# Minibinder substitutions at the surface of a deoxyribosyltransferase

The target was nucleoside 2-deoxyribosyltransferase from Desulfovibrio.

Target sequence: MNAIPANTDQLTVYTVASYRHLHAVRLFQAQLRLLPGVRVLDWTWAAAPLGLPVNERRQWMNAGKSCAMAEFCETSCGQADLMVYLGDSGKDTAVQIGMAKAIGTPILGIAGPLEEPGLMLHSAVAEWVPGPFEAIGRIKRMARCRLHGEADQDCRSCRAERSCTMATNSI

Starting binder: MSKEEMIKVLKEAIGDLLNTAKNTLDDIDDDDSDEEKLEKIEKMLKLLKYGISQMIKFYEENNQ

Here is the predicted structure of the unmutated complex.
């Protein structure tokens, strides 16, 4: 009874986090890449150089590479089938969450040790899971449903519903 | 995951976590109150504890 047709071959996942969580993003994306049917939009290959003096950081932010990075992140908010938020948020992460919410991209939140969501963040994140491995499990089921063309109650298209877990009891 | 890939990812993640801890320590301002300084230290310790825990979990899940 798997009536949800696959609109694409892959579930495209875009992960956002503060740079303080860069380690967690790298680990998480490495796990995602093992999943059949998952495509990762990866910003970490162009991550800002850490430890720059303030004046050099400002110069870096104004450079053409940084403008291209900002465009990639903006585009990714809308192109992803699912945004994963690794909490807690910094300023740039909050902006991207706002873009994804406005566009209608579903957001799965992983609470970090410092996570204290305000009203807008609470409203934007469709579902919270306790950790990255629980998120991997959730995404694995979403991707499996897409690969098999199944429209089961566990995973409807995250883009067509608030999330596949919001309405279906699929988690 | 191959052992080679696992080693690469873990080395990068450890390096990133160490940089996060250093940046958090550098964010403690001499002008902060003692309470503010201790709060920043506590946040750093929570981040380190959680980050190390996630790396250990990653190792265990992928070294089977």
């Amino acid at each position: 009874m798997n009536a949800i047709p696959a609109n694409t071959d892959q579930l495209t996942v875009y992960t956002v986090a503060s740079y303080r969580h860069l380690h967690a993003v790298r680990l998480f994306q490495a796990q995602l890449r093992l999943l059949p049917g998952v495509r990762v939009l990866d910003w970490t290959w162009a991550a800002a150089p850490l430890g720059l003096p303030v004046n050099e950081r400002r110069q870096w932010m104004n450079a053409g590479k940084s403008c291209a990075m900002a465009e990639f992140c903006e585009t990714s908010c809308g192109q992803a089938d699912l945004m994963v938020y690794l909490g807690d948020s910094g300023k740039d992460t909050a902006v991207q969450i706002g873009m994804a919410k406005a566009i209608g991209t579903p957001i799965l939140g992983i609470a970090g040790p410092l996570e204290e969501p305000g009203l807008m963040l609470h409203s934007a994140v469709a579902e919270w899971v306790p950790g990255p491995f629980e998120a991997i499990g959730r995404i694995k089921r979403m991707a499996r449903c897409r690969l098999h063309g199944e429209a089961d109650q566990d995973c409807r298209s995250c883009r067509a519903e608030r999330s596949c877990t919001m309405a279906t009891n699929s988690i | 995951m191959s052992k080679e890939e696992m080693i690469k990812v873990l080395k990068e993640a450890i390096g990133d976590l160490l940089n996060t801890a250093k940046n958090t320590l550098d964010d403690i301002d001499d002008d902060d109150s003692d309470e503010e300084k201790l709060e920043k230290i506590e946040k750093m310790l929570k981040l380190l504890k959680y980050g190390i825990s996630q790396m250990i979990k990653f190792y265990e899940e992928n070294n089977q």

None of these binders was made or assayed, so every structure and binding effect here is computed rather than measured.

## The contacts around target H23 and L27

The first mutant changed F to S at position 58, in the binder's second helix, where the ring had rested against target L27, A30 and Q31. It was predicted to hold the target more loosely than its parent, the starting binder. The serine made a hydrogen bond to target Q31, and binder N23 reached target L50, but apparently neither made up for the lost nonpolar packing.

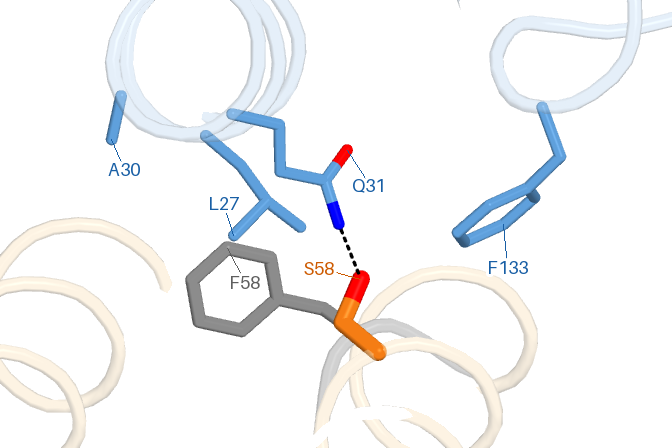
F to S at position 58 beside target L27, A30, Q31 and F133, with the old side chain gray, the new one orange and target residues blue. Only one of the repeated predictions is pictured each time, with dashes for its possible hydrogen bonds; a bond that most other predictions lack is treated as absent in the text.

T to Q at position 20, in the first helix, replaced a threonine that lay against target R20 and hydrogen-bonded to its backbone. The modelled association was disfavored relative to the parent. Glutamine still touched R20 but missed the backbone bond, probably because its polar group sat too far out. Binder F58 also lost target A30.

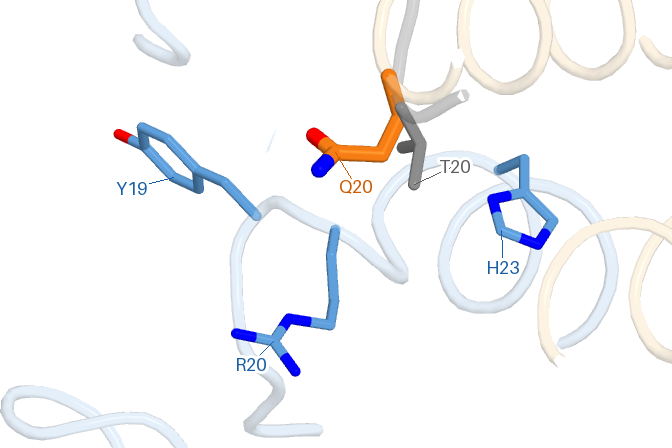
T to Q at position 20, with target Y19, R20 and H23.

The next mutant combined D to E at position 16, K to W at 46, L to Q at 47 and G to Q at 51. Binder D16 had touched target L22 and H23 and formed a salt bridge with R26; binder K46 and L47 had met target L114, and binder G51 had grazed target H23. The combination was predicted to lower affinity sharply. No reliable pose emerged, and no single substitution could be blamed.

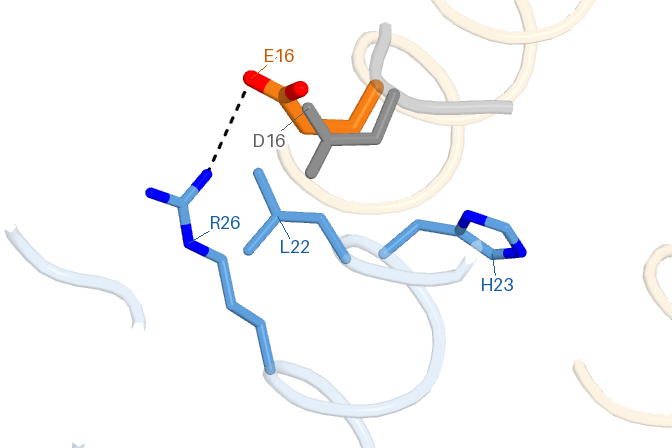
D to E at position 16, with target L22, H23 and R26.

L to S at position 17 replaced a leucine lying against target H23. In the calculation, this seemed to hurt binding badly, and the binder could not be placed with confidence. One contact hardly explained so large an effect; the leucine may also have helped hold the binder's helices together.

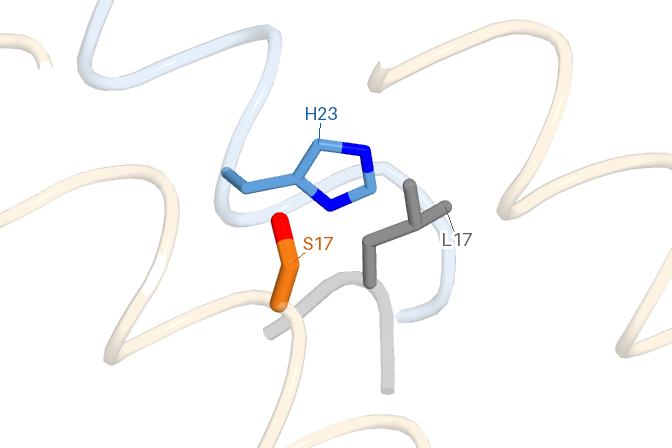
L to S at position 17, with target H23.

## The aromatic positions of the second helix

Y to L at position 50 exchanged a ring that sat on target P113 for a smaller aliphatic group. The computed hold on the target was looser than the parent's. Leucine still reached P113, but binder K46 lost target L114. The smaller side chain probably filled this region less well.

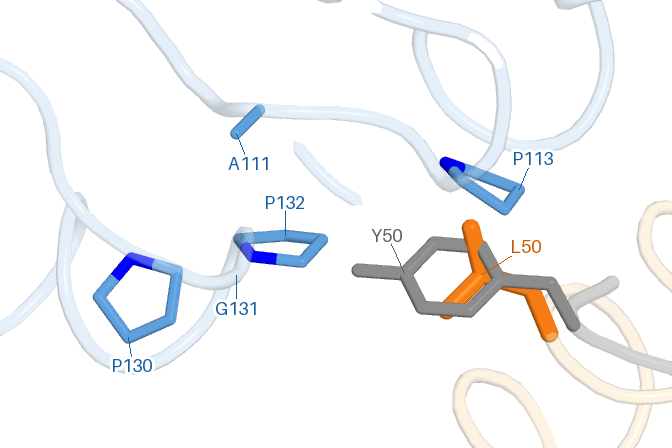
Y to L at position 50, with target A111, P113, P130, G131 and P132.

F to M at position 58 put a flexible chain where the ring had spanned target L27, A30 and Q31. Association was predicted to be less favorable than for the parent. Methionine kept only L27. Binder D16 gained packing against target R26, but binder M1, V9 and A13 lost target A30, L27 and H23, respectively, suggesting that the ring helped seat the first helix too.

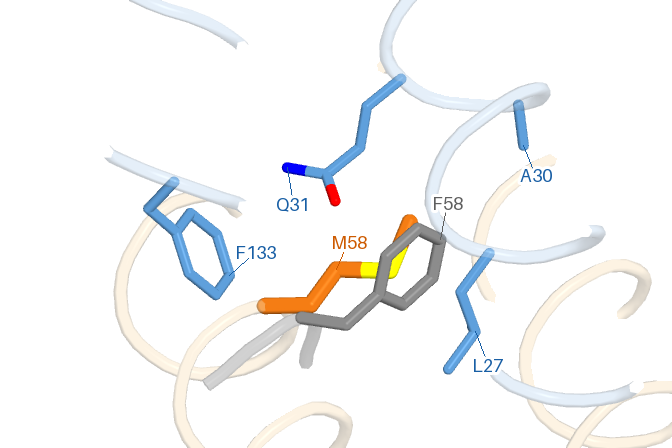
F to M at position 58, with target L27, A30, Q31 and F133.

F to E at position 58 offered the same target patch a carboxylate. This mutant was computed to be strongly affinity-lowering and gave no trustworthy pose. Burying a charge beside target L27 and A30 would be costly, which may be why glutamate fared worse than serine or methionine.

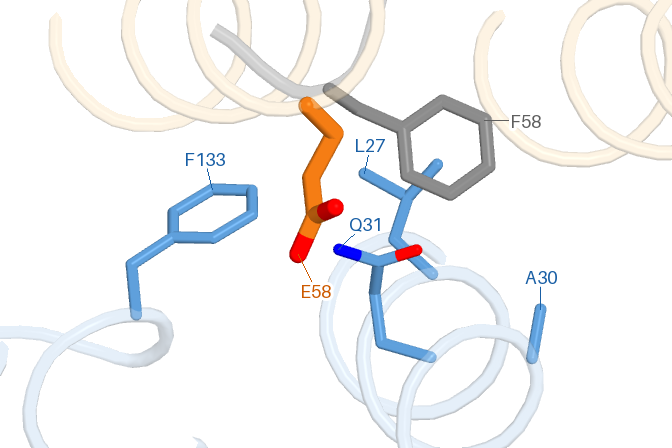
F to E at position 58, laid onto the parent's pose, with target L27, A30, Q31 and F133.

Y to W at position 50 enlarged the ring that touched target P113. This seemed to help binding in the prediction, and the mutant replaced the starting binder as the parent. Tryptophan kept P113 and added target A24, L86 and P132, while binder D16 and L47 gained packing against target R26 and R20, respectively. The broad indole probably filled a hollow that tyrosine and leucine had only partly occupied.

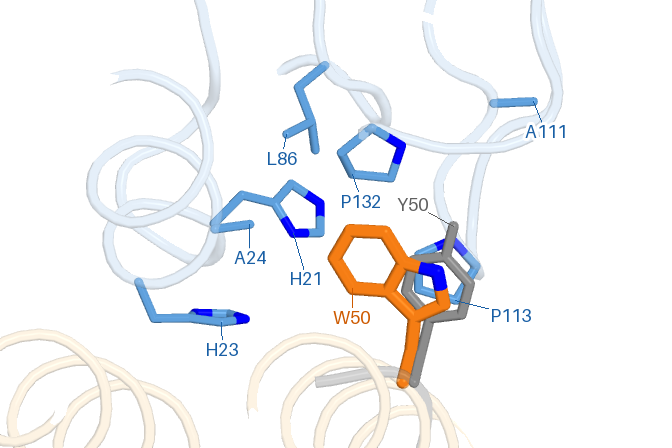
Y to W at position 50, with target residues including A24, L86, P113 and P132.

## The flanking loops and the helical face

N to R at position 23 lengthened a binder side chain that had only brushed target L50 and G51. The mutant was predicted to hold on about as tightly as the parent and was not kept. Arginine settled against target L50, but this contact at the edge apparently added little.

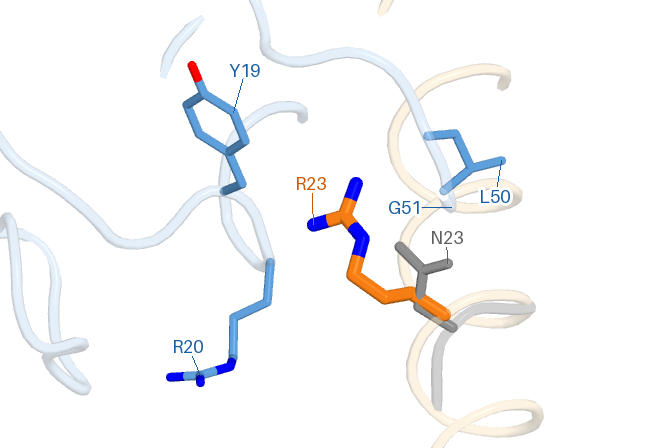
N to R at position 23, with target Y19, R20, L50 and G51.

Another mutant joined M to Y at position 1, E to D at 12, L to F at 47 and F to M at 58. In the parent, M1 touched target A30 and L34, E12 skimmed target R26, L47 met target R20 and L114, and F58 lay on target L27 and Q31. The modelled association was heavily disfavored, with no dependable pose. Methionine at 58 had been unfavorable alone and probably contributed, but the others' shares could not be separated.

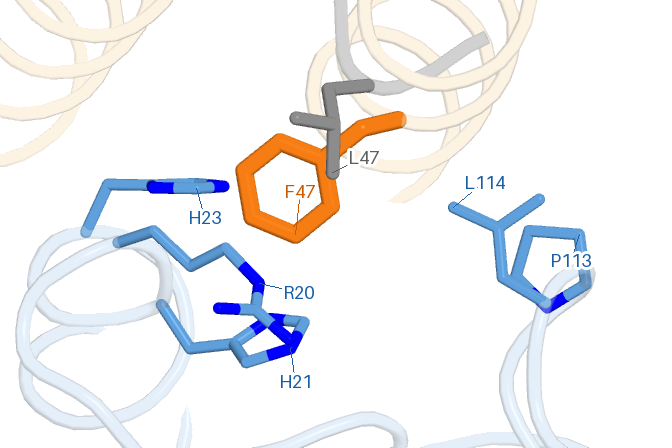
L to F at position 47, with target R20, H21, H23, P113 and L114.

M to I at position 55 replaced a methionine that leaned on target H23. The substitution was predicted to preserve affinity, and the parent stayed unchanged. Isoleucine gave up H23 and only grazed target L27, suggesting that the methionine's contact had been worth little.

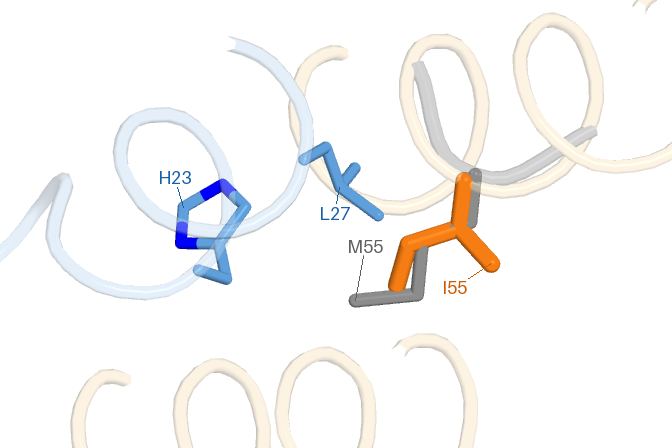
M to I at position 55, with target H23 and L27.

K to R at position 43 altered a lysine that touched target L114 and lay near the like charge of target R20. In the model this seemed not to matter for binding, and lysine was retained. Arginine also met L114, so either long, basic side chain apparently served.

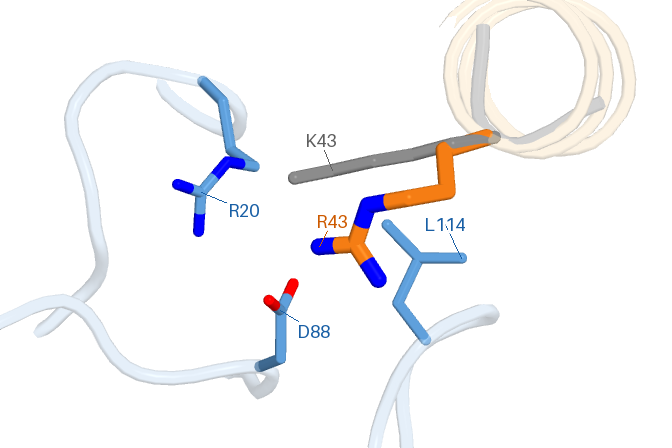
K to R at position 43, with target R20, D88 and L114.

The next mutant carried N to D at position 19, N to R at 23, Q to N at 54 and E to I at 61. Binder N19 had touched target L50, which binder N23 only brushed, while Q54 and E61 had rested on target P132 and F133, respectively. It was predicted to hold the target more tightly than the parent, and all four substitutions were carried forward.

Binder D19 had no steady partner, R23 took over target L50, and N54 and I61 kept their predecessors' contacts. Binder W50 also gained target H21 and G112. Isoleucine plausibly suited the F133 ring better than glutamate had, but no substitution could be credited individually, and R23 alone had been neutral.

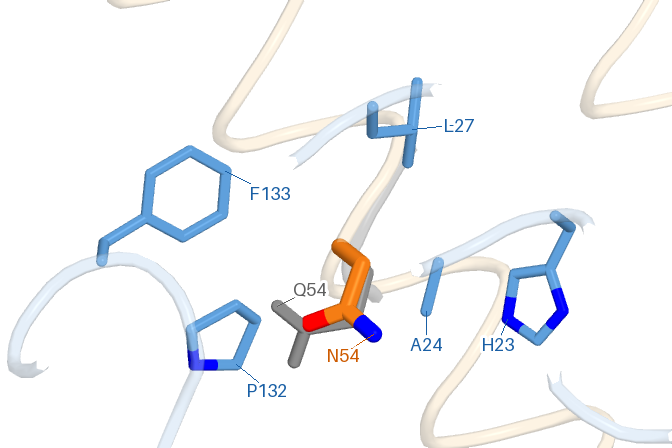
Q to N at position 54, with target H23, A24, L27, P132 and F133.

## Along the target helix from H23 to L34

M to L at position 55 again replaced the methionine against target H23. The computed association was favored over the parent's, and this mutant became the new parent. Leucine packed against target L27, and neighboring binder N54 gained a hydrogen bond to target H23. Since isoleucine had been neutral, albeit in an earlier parent, shape probably mattered more than hydrophobicity alone: leucine branches farther from the backbone.

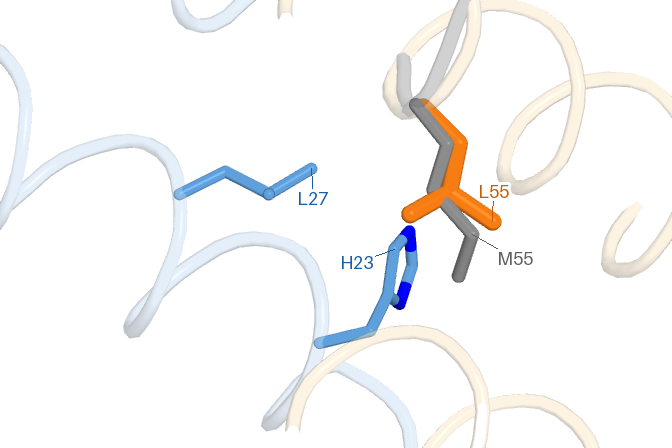
M to L at position 55, with target H23 and L27.

M to R at position 1 came with L to F at 17, K to M at 46 and G to S at 51. Binder M1 had covered target A30 and L34, K46 had met target L114, and L17 and, faintly, G51 had touched target H23. The set was predicted to lower affinity greatly and was dropped.

Binder R1 found no stable contact, although F17 kept target H23, S51 hydrogen-bonded to it and M46 added target P113. Binder F58 gained target P132 and I136, W50 traded target H21 and H23 for I110, and A13 lost target H23. Losing the methionine's packing or crowding H23 may have outweighed the new contacts.

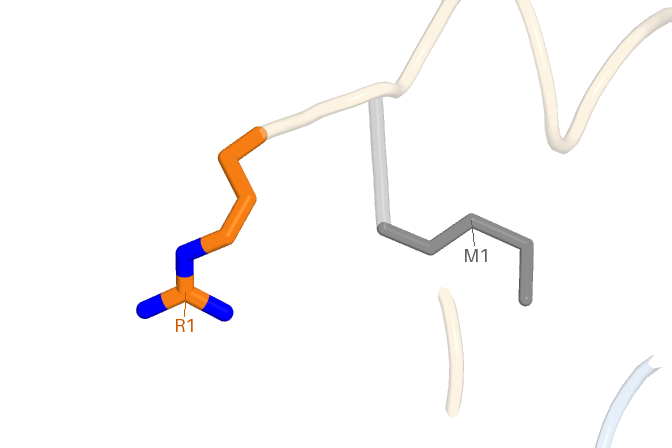
M to R at position 1, with the parent laid onto the new pose and no target residue close enough to draw.

M to E at position 1 was combined with K to R at 46, L to F at 55 and K to A at 57. The old residues had touched, in order, target A30 and L34, then L114, L27 and F133. This seemed to hurt predicted binding severely, and the parent stood.

Binder E1 made no lasting contact, R46 and A57 kept their partners, and F55 touched target H23 and L27. Binder N54 lost its hydrogen bond to target H23, and F58 lost target A30. A charge at position 1 and excess bulk at 55 were both plausible causes, though neither was tried alone.

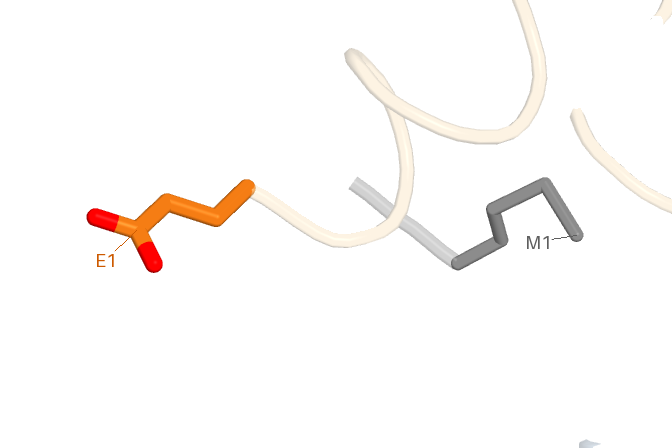
M to E at position 1, with the parent laid onto the new pose and no target residue near enough to show.

## The interface as a whole

The best design was the parent established by M to L at position 55. It also carried D19, R23, W50, N54 and I61, had a confidently modelled interface, and was predicted to bind far better than the starting binder.

Final binder: MSKEEMIKVLKEAIGDLLDTAKRTLDDIDDDDSDEEKLEKIEKMLKLLKWGISNLIKFYEINNQ

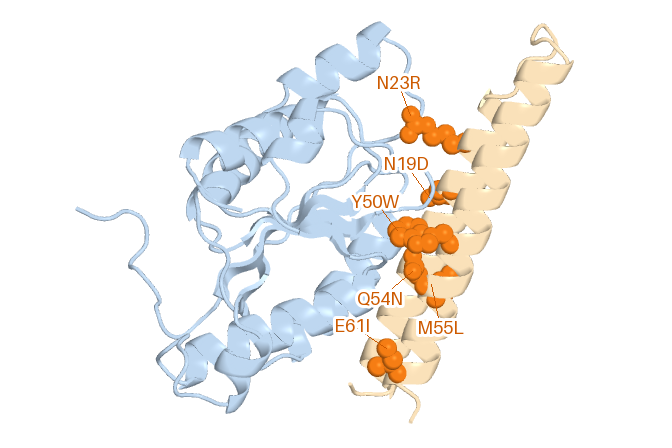
The final complex, with the target pale blue, the binder pale orange and the side chains that differ from the start as orange spheres.

The predictions favored two aromatic anchors on the binder's second helix: tryptophan at 50, reaching target A24, L86 and P113, and phenylalanine at 58, across target L27, A30 and Q31. Between them they favored leucine at 55 against target L27, alongside a hydrogen bond from binder N54 to target H23. On the first helix they preferred leucine at 17 and threonine at 20, with its bond to the target R20 backbone. The best design also kept binder D16 paired with target R26, M1 on target A30 and L34, and L47 on target L114, and placed I61 on target F133, though none of these positions was varied alone.

Arginine at binder position 23 or 43 made little predicted difference by itself. The predictions argued against a small, flexible or charged replacement at 58, a smaller aliphatic one at 50, serine at 17 and glutamine at 20. Less certainly, since the evidence came from combined substitutions, they also disfavored a charge at position 1 and extra bulk around target H23.